Mutating a nanobody against a bacterial four-helix bundle protein

The starting design was a 122-residue nanobody that sat with its three CDR loops against the helices of its target, a bacterial four-helix bundle protein. Every structure here was modeled, and every statement about binding is a prediction from the modeled interface rather than a measurement.

The target sequence: MPKILRKLESNPENNFIRFQLGKSCTSVGANYEESQAGSSKADFTNKVKIALREARETNYWLRVLKELNDSNDESLELLIKESQELKNILGAIVVKSNNK

The starting nanobody: EVQLVESGGGVVQPGRSLRLSCAASGFDIDYYYMHWVRQAPGKGLEWIGNITLLGFTFYNPSLKSLVTISRDDSTNTLYLQMNSLRAEDTAIYYCARSEPGIRGSIDDIDSWGKGTLVTVSS

A model of the two together, with the target as the first chain:
């Protein structure tokens, strides 16, 4: 869990979202790594799609954190930007892998 | 003052594992992209991989299954785990940082460590 997220106030809402972020971020990494070790193109595409879904969830929860904490913290904006960049990259890979 | 100090290098036998550490001071590593880069004797710089703000790791495809990058934000330390070492892994290993942005380029690095020498020899 990045220190940026740990600096937010410890309350039930923030704690729930931080837990969700830990799960979704881990799932992005695990599924992307598995896609690189896949035994077929179909397996690769499926793993990247799962990673993309989890990256979208990560972006969503970060945006919720920003709204709930009414934060102008540039650190949180950097995390949102990173998650958006990851979504865009994974999305492009999925589109490319679906072309026949 | 931004400082990156690598440690854990030395002479190891082929097939062994080694973990390198990079102690960062003067900044918090979880606000930057952190990288490992190596330079074998007589060769150019080779990017190994990085770890992002959210903890995602990206690796040079030629090294992917041999290395793992991690960090410990509480001790402000970056790690490189290397497995199944080979003679061609002999190099100076550098810790480095860059501003956030998924570009994976040595050109984006703004601070370098002093390096630690790893020699893989029987």

Residues are numbered sequentially along each chain, not by an antibody scheme. At the center of the site lay the target's Glu82, hydrogen-bonded to the binder's Tyr33 and Thr52 and to the backbone of its Leu53 and Leu54. Those leucines and Phe56, all in CDR2, rested on a largely nonpolar surface. CDR1 reached the target's Lys3, Ile4 and Lys7, while CDR3 met its Glu85 and Ile89. Each variant was made from, and compared with, the best design so far, which we will call the parent sequence.

The first variant was Phe58→His/Ile102→Leu. Phe58, in CDR2, only grazed the target's Leu86, while Ile102, in CDR3, lay against Glu85 and Ile89 and hydrogen-bonded to Glu85 through its backbone. The pair was predicted to impair binding, and the starting design remained the parent. The variant could not be placed reliably on the target, so its contacts offered no explanation.

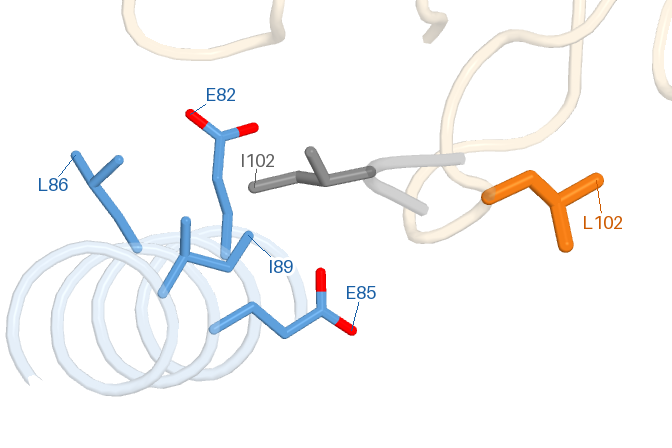
Ile102→Leu overlaid on the parent's pose, with the old side chain gray, the new one orange, and target residues Glu82, Glu85, Leu86 and Ile89 blue. Here and below, any dashes link polar atoms that lie close in one sampled model; the description keeps to bonds found in a majority of the models.

Asp30→Leu/Leu53→Tyr/Ile102→Arg altered all three loops. Asp30 had touched the target's Lys3 and hydrogen-bonded to its backbone, Leu53 had rested on Leu78 and Leu79, and Ile102 on Glu85 and Ile89. Predicted affinity decreased, and no dependable pose emerged. Arginine might seem a natural partner for Glu85, but this combination could not reveal its individual effect.

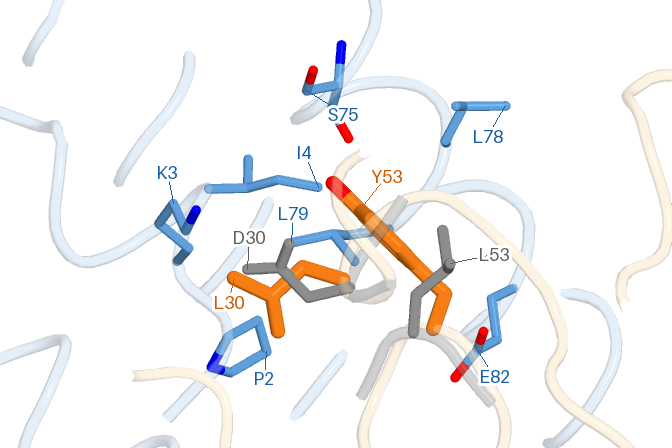
Leu53→Tyr and Asp30→Leu on the parent's pose, with target residues including Lys3, Leu78 and Leu79.

Next came Leu54→Phe/Ile102→Ala. Leu54 had nestled among the target's Leu62, Leu79, Glu82 and Ser83, and Ile102 had covered Glu85 and Ile89. The variant came out behind in the prediction, with its placement uncertain. A ring may have crowded the first site, or alanine may have left the second underfilled.

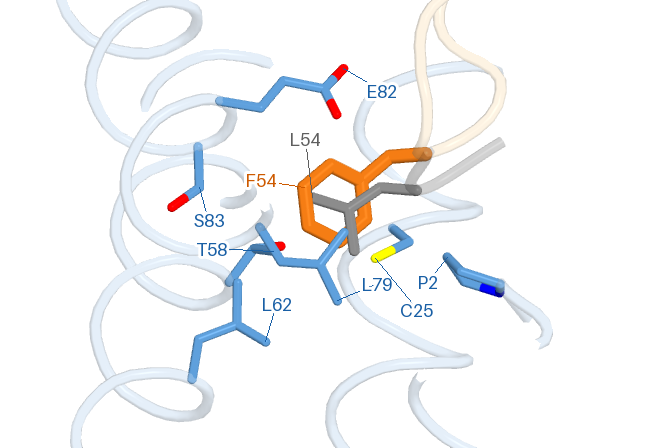
Leu54→Phe among target residues including Leu62, Leu79, Glu82 and Ser83.

Leu53→Tyr/Leu54→Tyr replaced both leucines that lay on the target's Leu79 and offered their backbone to Glu82. This was expected to hurt binding. No trustworthy structure resulted, but two bulky rings could plausibly have pushed that backbone away from the glutamate.

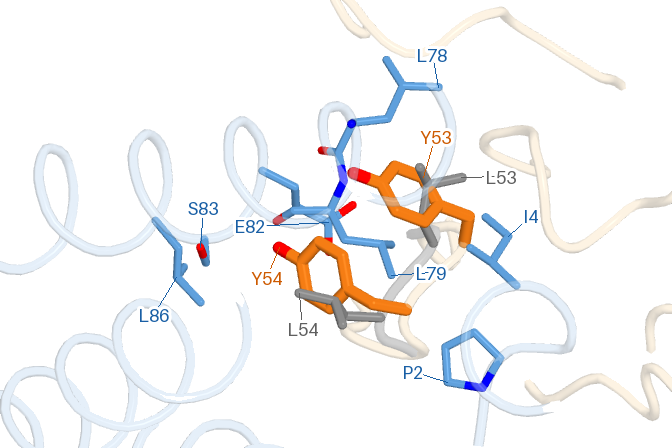
Leu53→Tyr and Leu54→Tyr on the parent's pose, near target Leu78, Leu79, Glu82 and Leu86.

Asp30→Glu lengthened the CDR1 residue that bonded to the backbone of the target's Lys3, while keeping its charge. Predicted binding was reduced. The pose was too uncertain to show why, though in this parent the shorter side chain may have suited that hydrogen bond better.

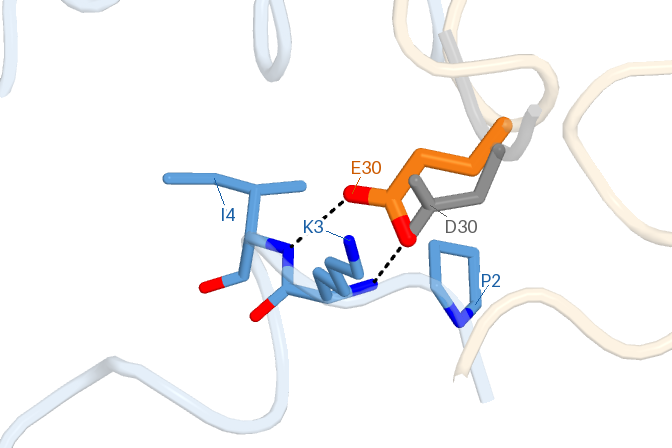
Asp30→Glu beside target Pro2, Lys3 and Ile4.

Asp30→Tyr/Leu53→His put rings where aspartate had met the target's Lys3 and leucine had met Leu78 and Leu79. The mutations were predicted to impair binding, and the new contacts could not be established. Histidine is more polar than leucine and may have been a poorer match for that greasy patch.

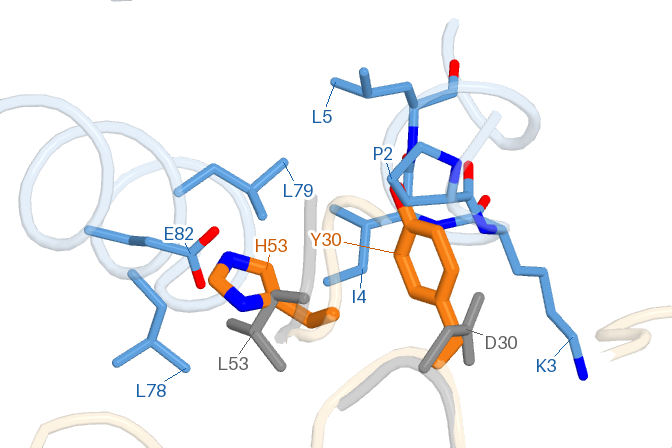
Leu53→His and Asp30→Tyr on the parent's pose, near target Lys3, Ile4, Leu78 and Leu79.

Asp30→Met/Leu53→Trp changed the same positions, facing the target's Lys3 and its Leu78 and Leu79, to large hydrophobic residues. Predicted affinity decreased, with no clear docking arrangement. Added nonpolar surface was apparently not enough, perhaps because tryptophan fitted poorly or methionine gave up the hydrogen bond.

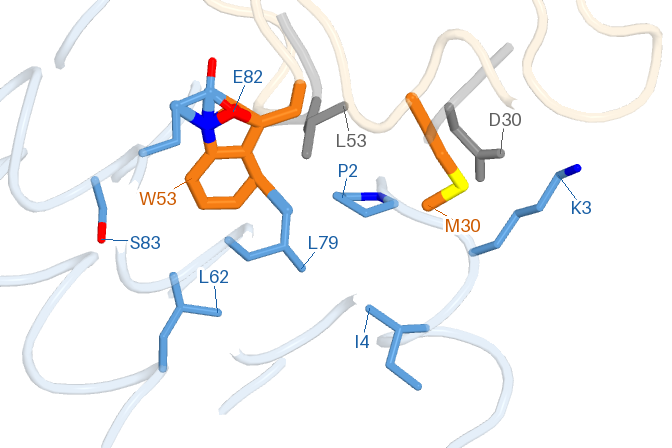
Leu53→Trp and Asp30→Met with target residues including Lys3, Leu62, Leu79 and Glu82.

Asp30→Gln placed a longer, neutral amide at the contact with the target's Lys3. It came out behind in the prediction. Without a reliable pose, the effect of the extra length could not be separated from that of losing a negative charge near the target's lysines.

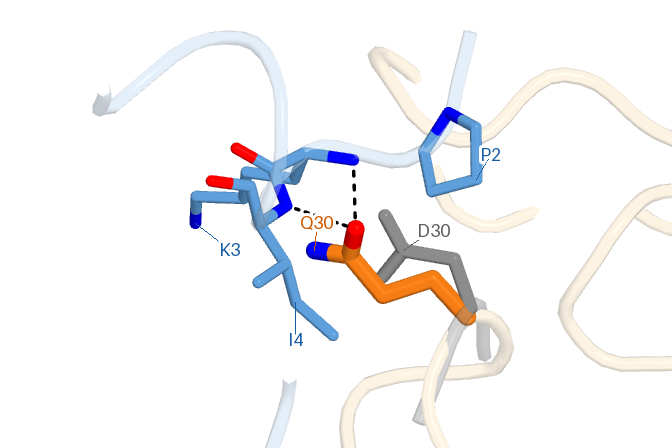
Asp30→Gln beside target Pro2, Lys3 and Ile4.

Phe56→Val/Pro100→Phe involved CDR2 and CDR3. Phe56 had spanned the target's Cys25, Val28 and Leu86, whereas Pro100 only brushed Leu78. The combination was expected to hurt binding, and its position on the target was unresolved. Valine may have been too short to bridge the two helices, although replacing proline could also have reshaped CDR3.

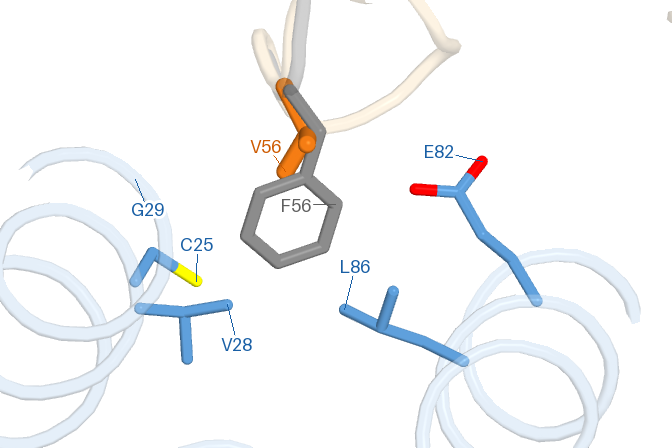
Phe56→Val on the parent's pose, facing target Cys25, Val28, Gly29 and Leu86.

Leu54→Gly removed the side chain that sat among the target's Leu62, Leu79, Glu82 and Ser83. Predicted binding was reduced, and the model settled on no convincing complex. Glycine can still make a backbone hydrogen bond, so the likely costs were lost packing and a floppier loop.

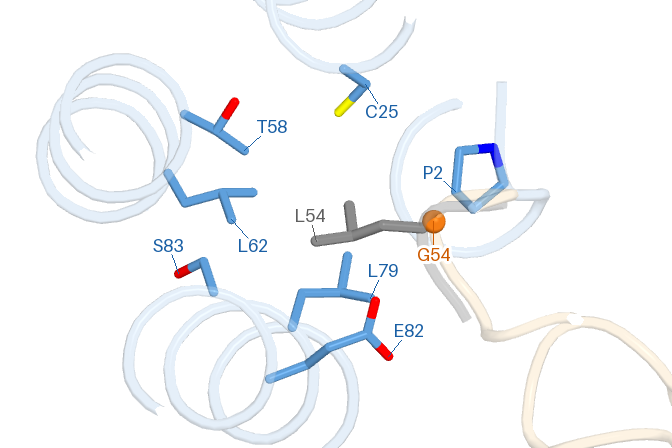
Leu54→Gly on the parent's pose, near target Leu62, Leu79, Glu82 and Ser83.

In Tyr33→Phe/Phe56→Met, the old tyrosine had touched and hydrogen-bonded to the target's Glu82, and the old phenylalanine had covered Cys25, Val28 and Leu86. Predicted affinity decreased. The new contacts were uncertain, but either losing the tyrosine hydroxyl or trading a flat ring for a flexible chain could have been responsible.

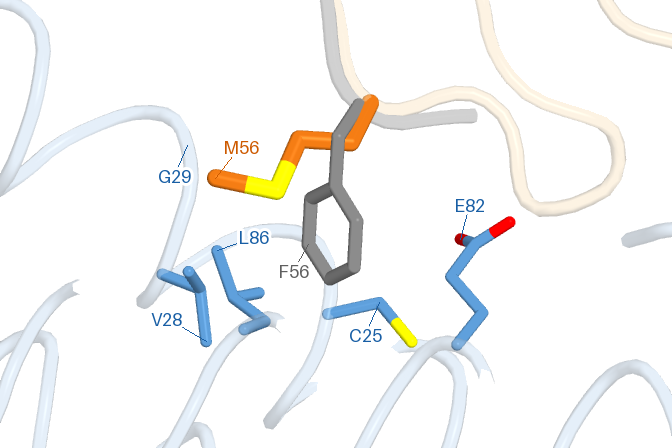
Phe56→Met on the parent's pose, near target Cys25, Val28 and Leu86.

Leu54→Phe was then tried alone, in the spot bounded by the target's Leu62, Leu79, Glu82 and Ser83. It was predicted to impair binding even with the binder's Ile102 intact, and gave no dependable pose. Since glycine had also fallen behind, this site seemed to prefer something of leucine's size and shape.

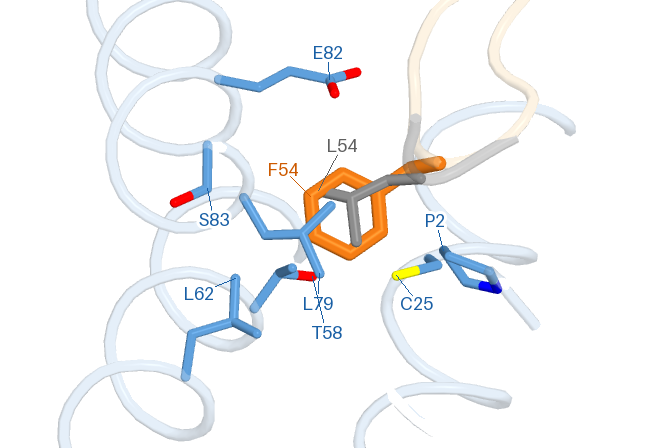
Leu54→Phe with target residues including Thr58, Leu62, Leu79 and Ser83.

Tyr31→Ser/Leu53→His/Leu54→Asn made three packing residues more polar. Tyr31 had lain against the target's Ile4 and Ser75 and hydrogen-bonded to Lys7, while the leucines had covered the patch around Leu79. The variant came out behind in the prediction and could not be positioned with confidence. Lost nonpolar contact was a plausible cause.

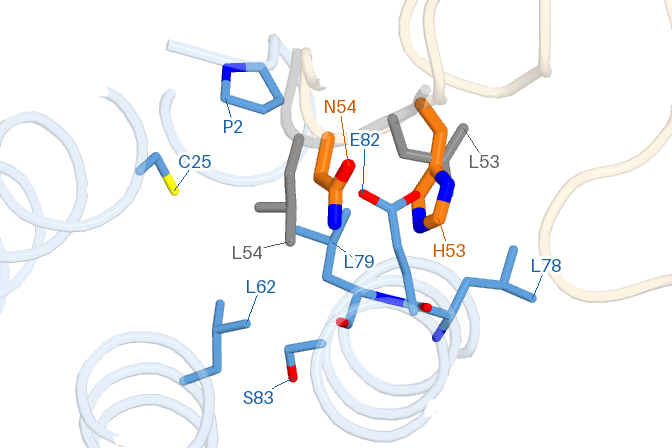
Leu54→Asn and Leu53→His on the parent's pose, near target Leu62, Leu78, Leu79 and Glu82.

Gly101→Asn added a side chain at a CDR3 position that had only grazed the target's Glu85. It was predicted to improve binding, and this variant became the parent sequence. Asn101 made no steady contact with the target, but the binder's Leu53 now packed against Glu82, and its Arg103 against Ile89. The benefit was probably indirect: replacing a flexible glycine may have favored a loop shape that presented other residues better.

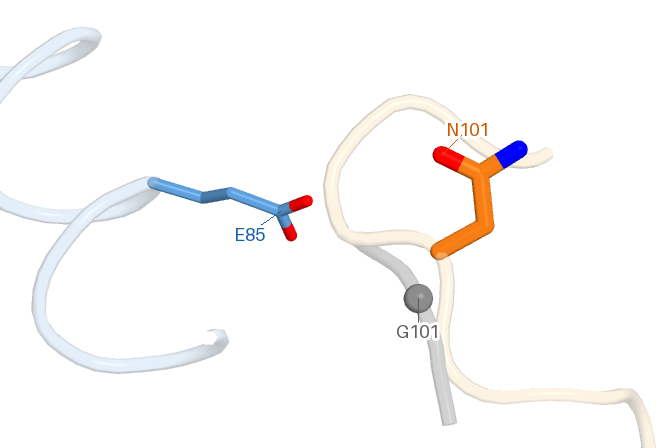
Gly101→Asn beside target Glu85.

On that parent came Tyr31→Asp/Ile102→Tyr. Here Tyr31 had rested on the target's Ser75, and Ile102 on Glu85, Leu86 and Ile89. Predicted affinity decreased sharply, and no reliable pose remained. Aspartate may have been a poor substitute for an aromatic surface, or tyrosine too large for isoleucine's place against the helix.

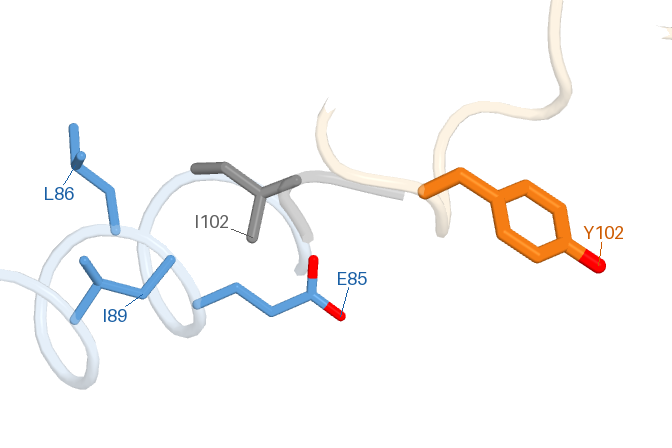
Ile102→Tyr on the parent's pose, against target Glu85, Leu86 and Ile89.

Thr52→Asn exchanged one small polar residue for another, where threonine had hydrogen-bonded to the target's Glu82. This single mutation was expected to hurt binding badly. The resulting contacts could not be read. Asparagine can also donate hydrogen bonds, so the result suggested that the exact reach of threonine's hydroxyl, or its branched shape, mattered.

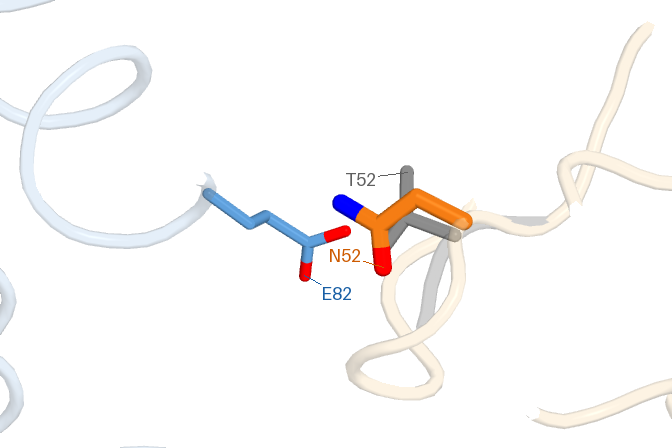
Thr52→Asn on the parent's pose, beside target Glu82.

Tyr33→Phe/Phe58→Lys/Arg103→Tyr followed. Tyr33 had bonded to the target's Glu82, Phe58 in this parent had leaned on Tyr32, and Arg103 on Ile89. Predicted binding was greatly reduced, with the placement left in doubt. Both variants lacking the Tyr33 hydroxyl had now fallen behind, which was consistent with a useful hydrogen bond, though neither isolated it.

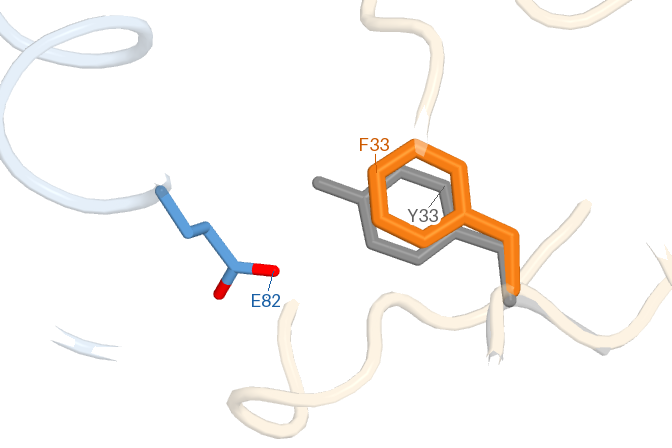
Tyr33→Phe on the parent's pose, beside target Glu82.

Ile29→Phe/Glu99→Lys changed a CDR1 residue and a CDR3 residue, neither in steady contact with the target. The variant came out ahead in the prediction, and both mutations joined Asn101 in the parent sequence. The new side chains made no lasting contact either. The target's Lys3 lost its salt bridge to the binder's Asp28 and gained a hydrogen bond to framework Asn76. The loops may have shifted, but these contacts did not explain the gain.

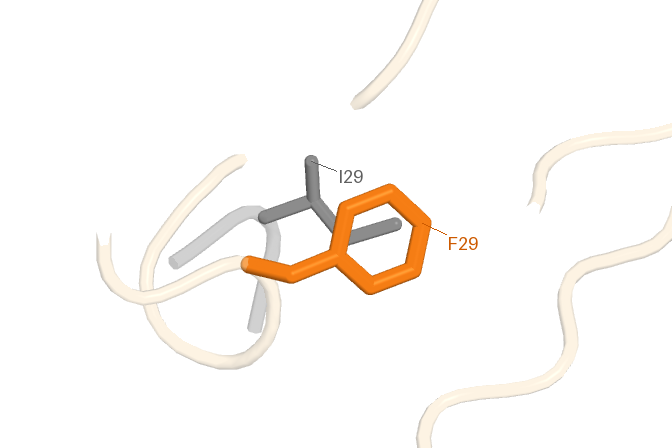
Ile29→Phe, with no target residue near enough to be drawn.

In Asp28→Thr/Asp30→Glu/Pro100→Ser, only Asp30 had been steadily engaged, touching the target's Lys3 and bonding to its backbone. Predicted affinity increased, and all three mutations were kept. Glu30 lay against the target's Lys3 and Ile4 and formed a salt bridge with Lys7. Thr28 and Ser100 made no persistent contact, and the binder's Asn76 lost its bond to Lys3. Glutamate's longer reach may have helped, yet Asp30→Glu alone had been unfavorable in the starting design. Either its value depended on the surrounding sequence, or its companions supplied the gain.

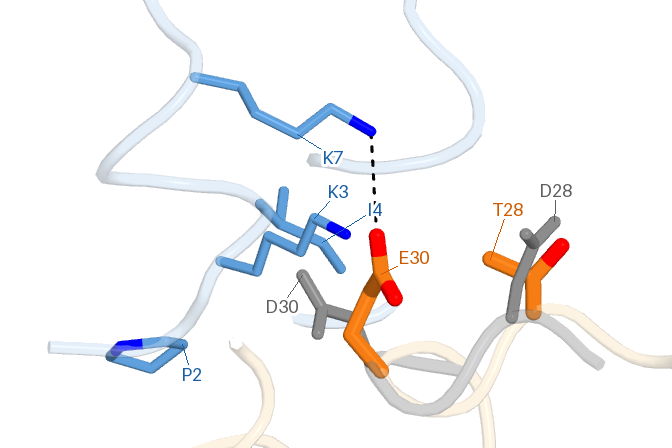
Asp30→Glu and Asp28→Thr with target Pro2, Lys3, Ile4 and Lys7.

That variant was the best design overall, carrying Asp28→Thr/Ile29→Phe/Asp30→Glu/Glu99→Lys/Pro100→Ser/Gly101→Asn. It came out far ahead of the starting design in the prediction, and its interface was modeled with confidence.

The final sequence: EVQLVESGGGVVQPGRSLRLSCAASGFTFEYYYMHWVRQAPGKGLEWIGNITLLGFTFYNPSLKSLVTISRDDSTNTLYLQMNSLRAEDTAIYYCARSKSNIRGSIDDIDSWGKGTLVTVSS

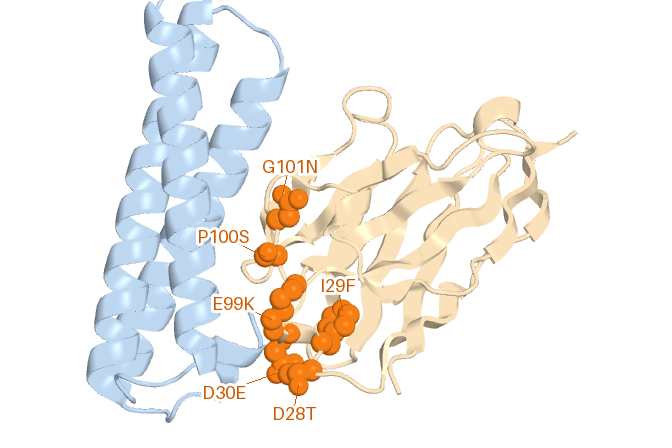
The whole final complex, with the target pale blue, the binder pale orange, and side chains that differ from the start as orange spheres.

So what did this target want from a binder? The predictions favored surrounding its Glu82 with hydrogen bonds from Tyr33, Thr52 and the backbone of Leu53 and Leu54. Around that center they favored well-fitted nonpolar side chains: leucines at binder positions 53 and 54 for the patch around the target's Leu79, phenylalanine at 56 for Cys25, Val28 and Leu86, and isoleucine at 102 for Glu82, Glu85, Leu86 and Ile89. Aromatic residues extended the interface, with the binder's Tyr31 on the target's Ile4, Ser75 and Leu78, and its Phe58 on Tyr32. In the final model, acidic residues met the target's lysines, Glu30 pairing with Lys7 and framework Asp73 bonding to the backbone of Lys3.

The clearest changes to avoid, because they were tested alone, were asparagine at binder position 52 and glycine or phenylalanine at 54, while position 30 had to be judged in context. Combinations that put rings at 53, removed the hydroxyl at 33, or replaced Tyr31, Phe56, Phe58 or Ile102 were also disfavored, though no individual blame could be assigned. Overall, the predictions favored preserving the central contacts and adjusting the loop positions beside them, at 28 to 30 and 99 to 101.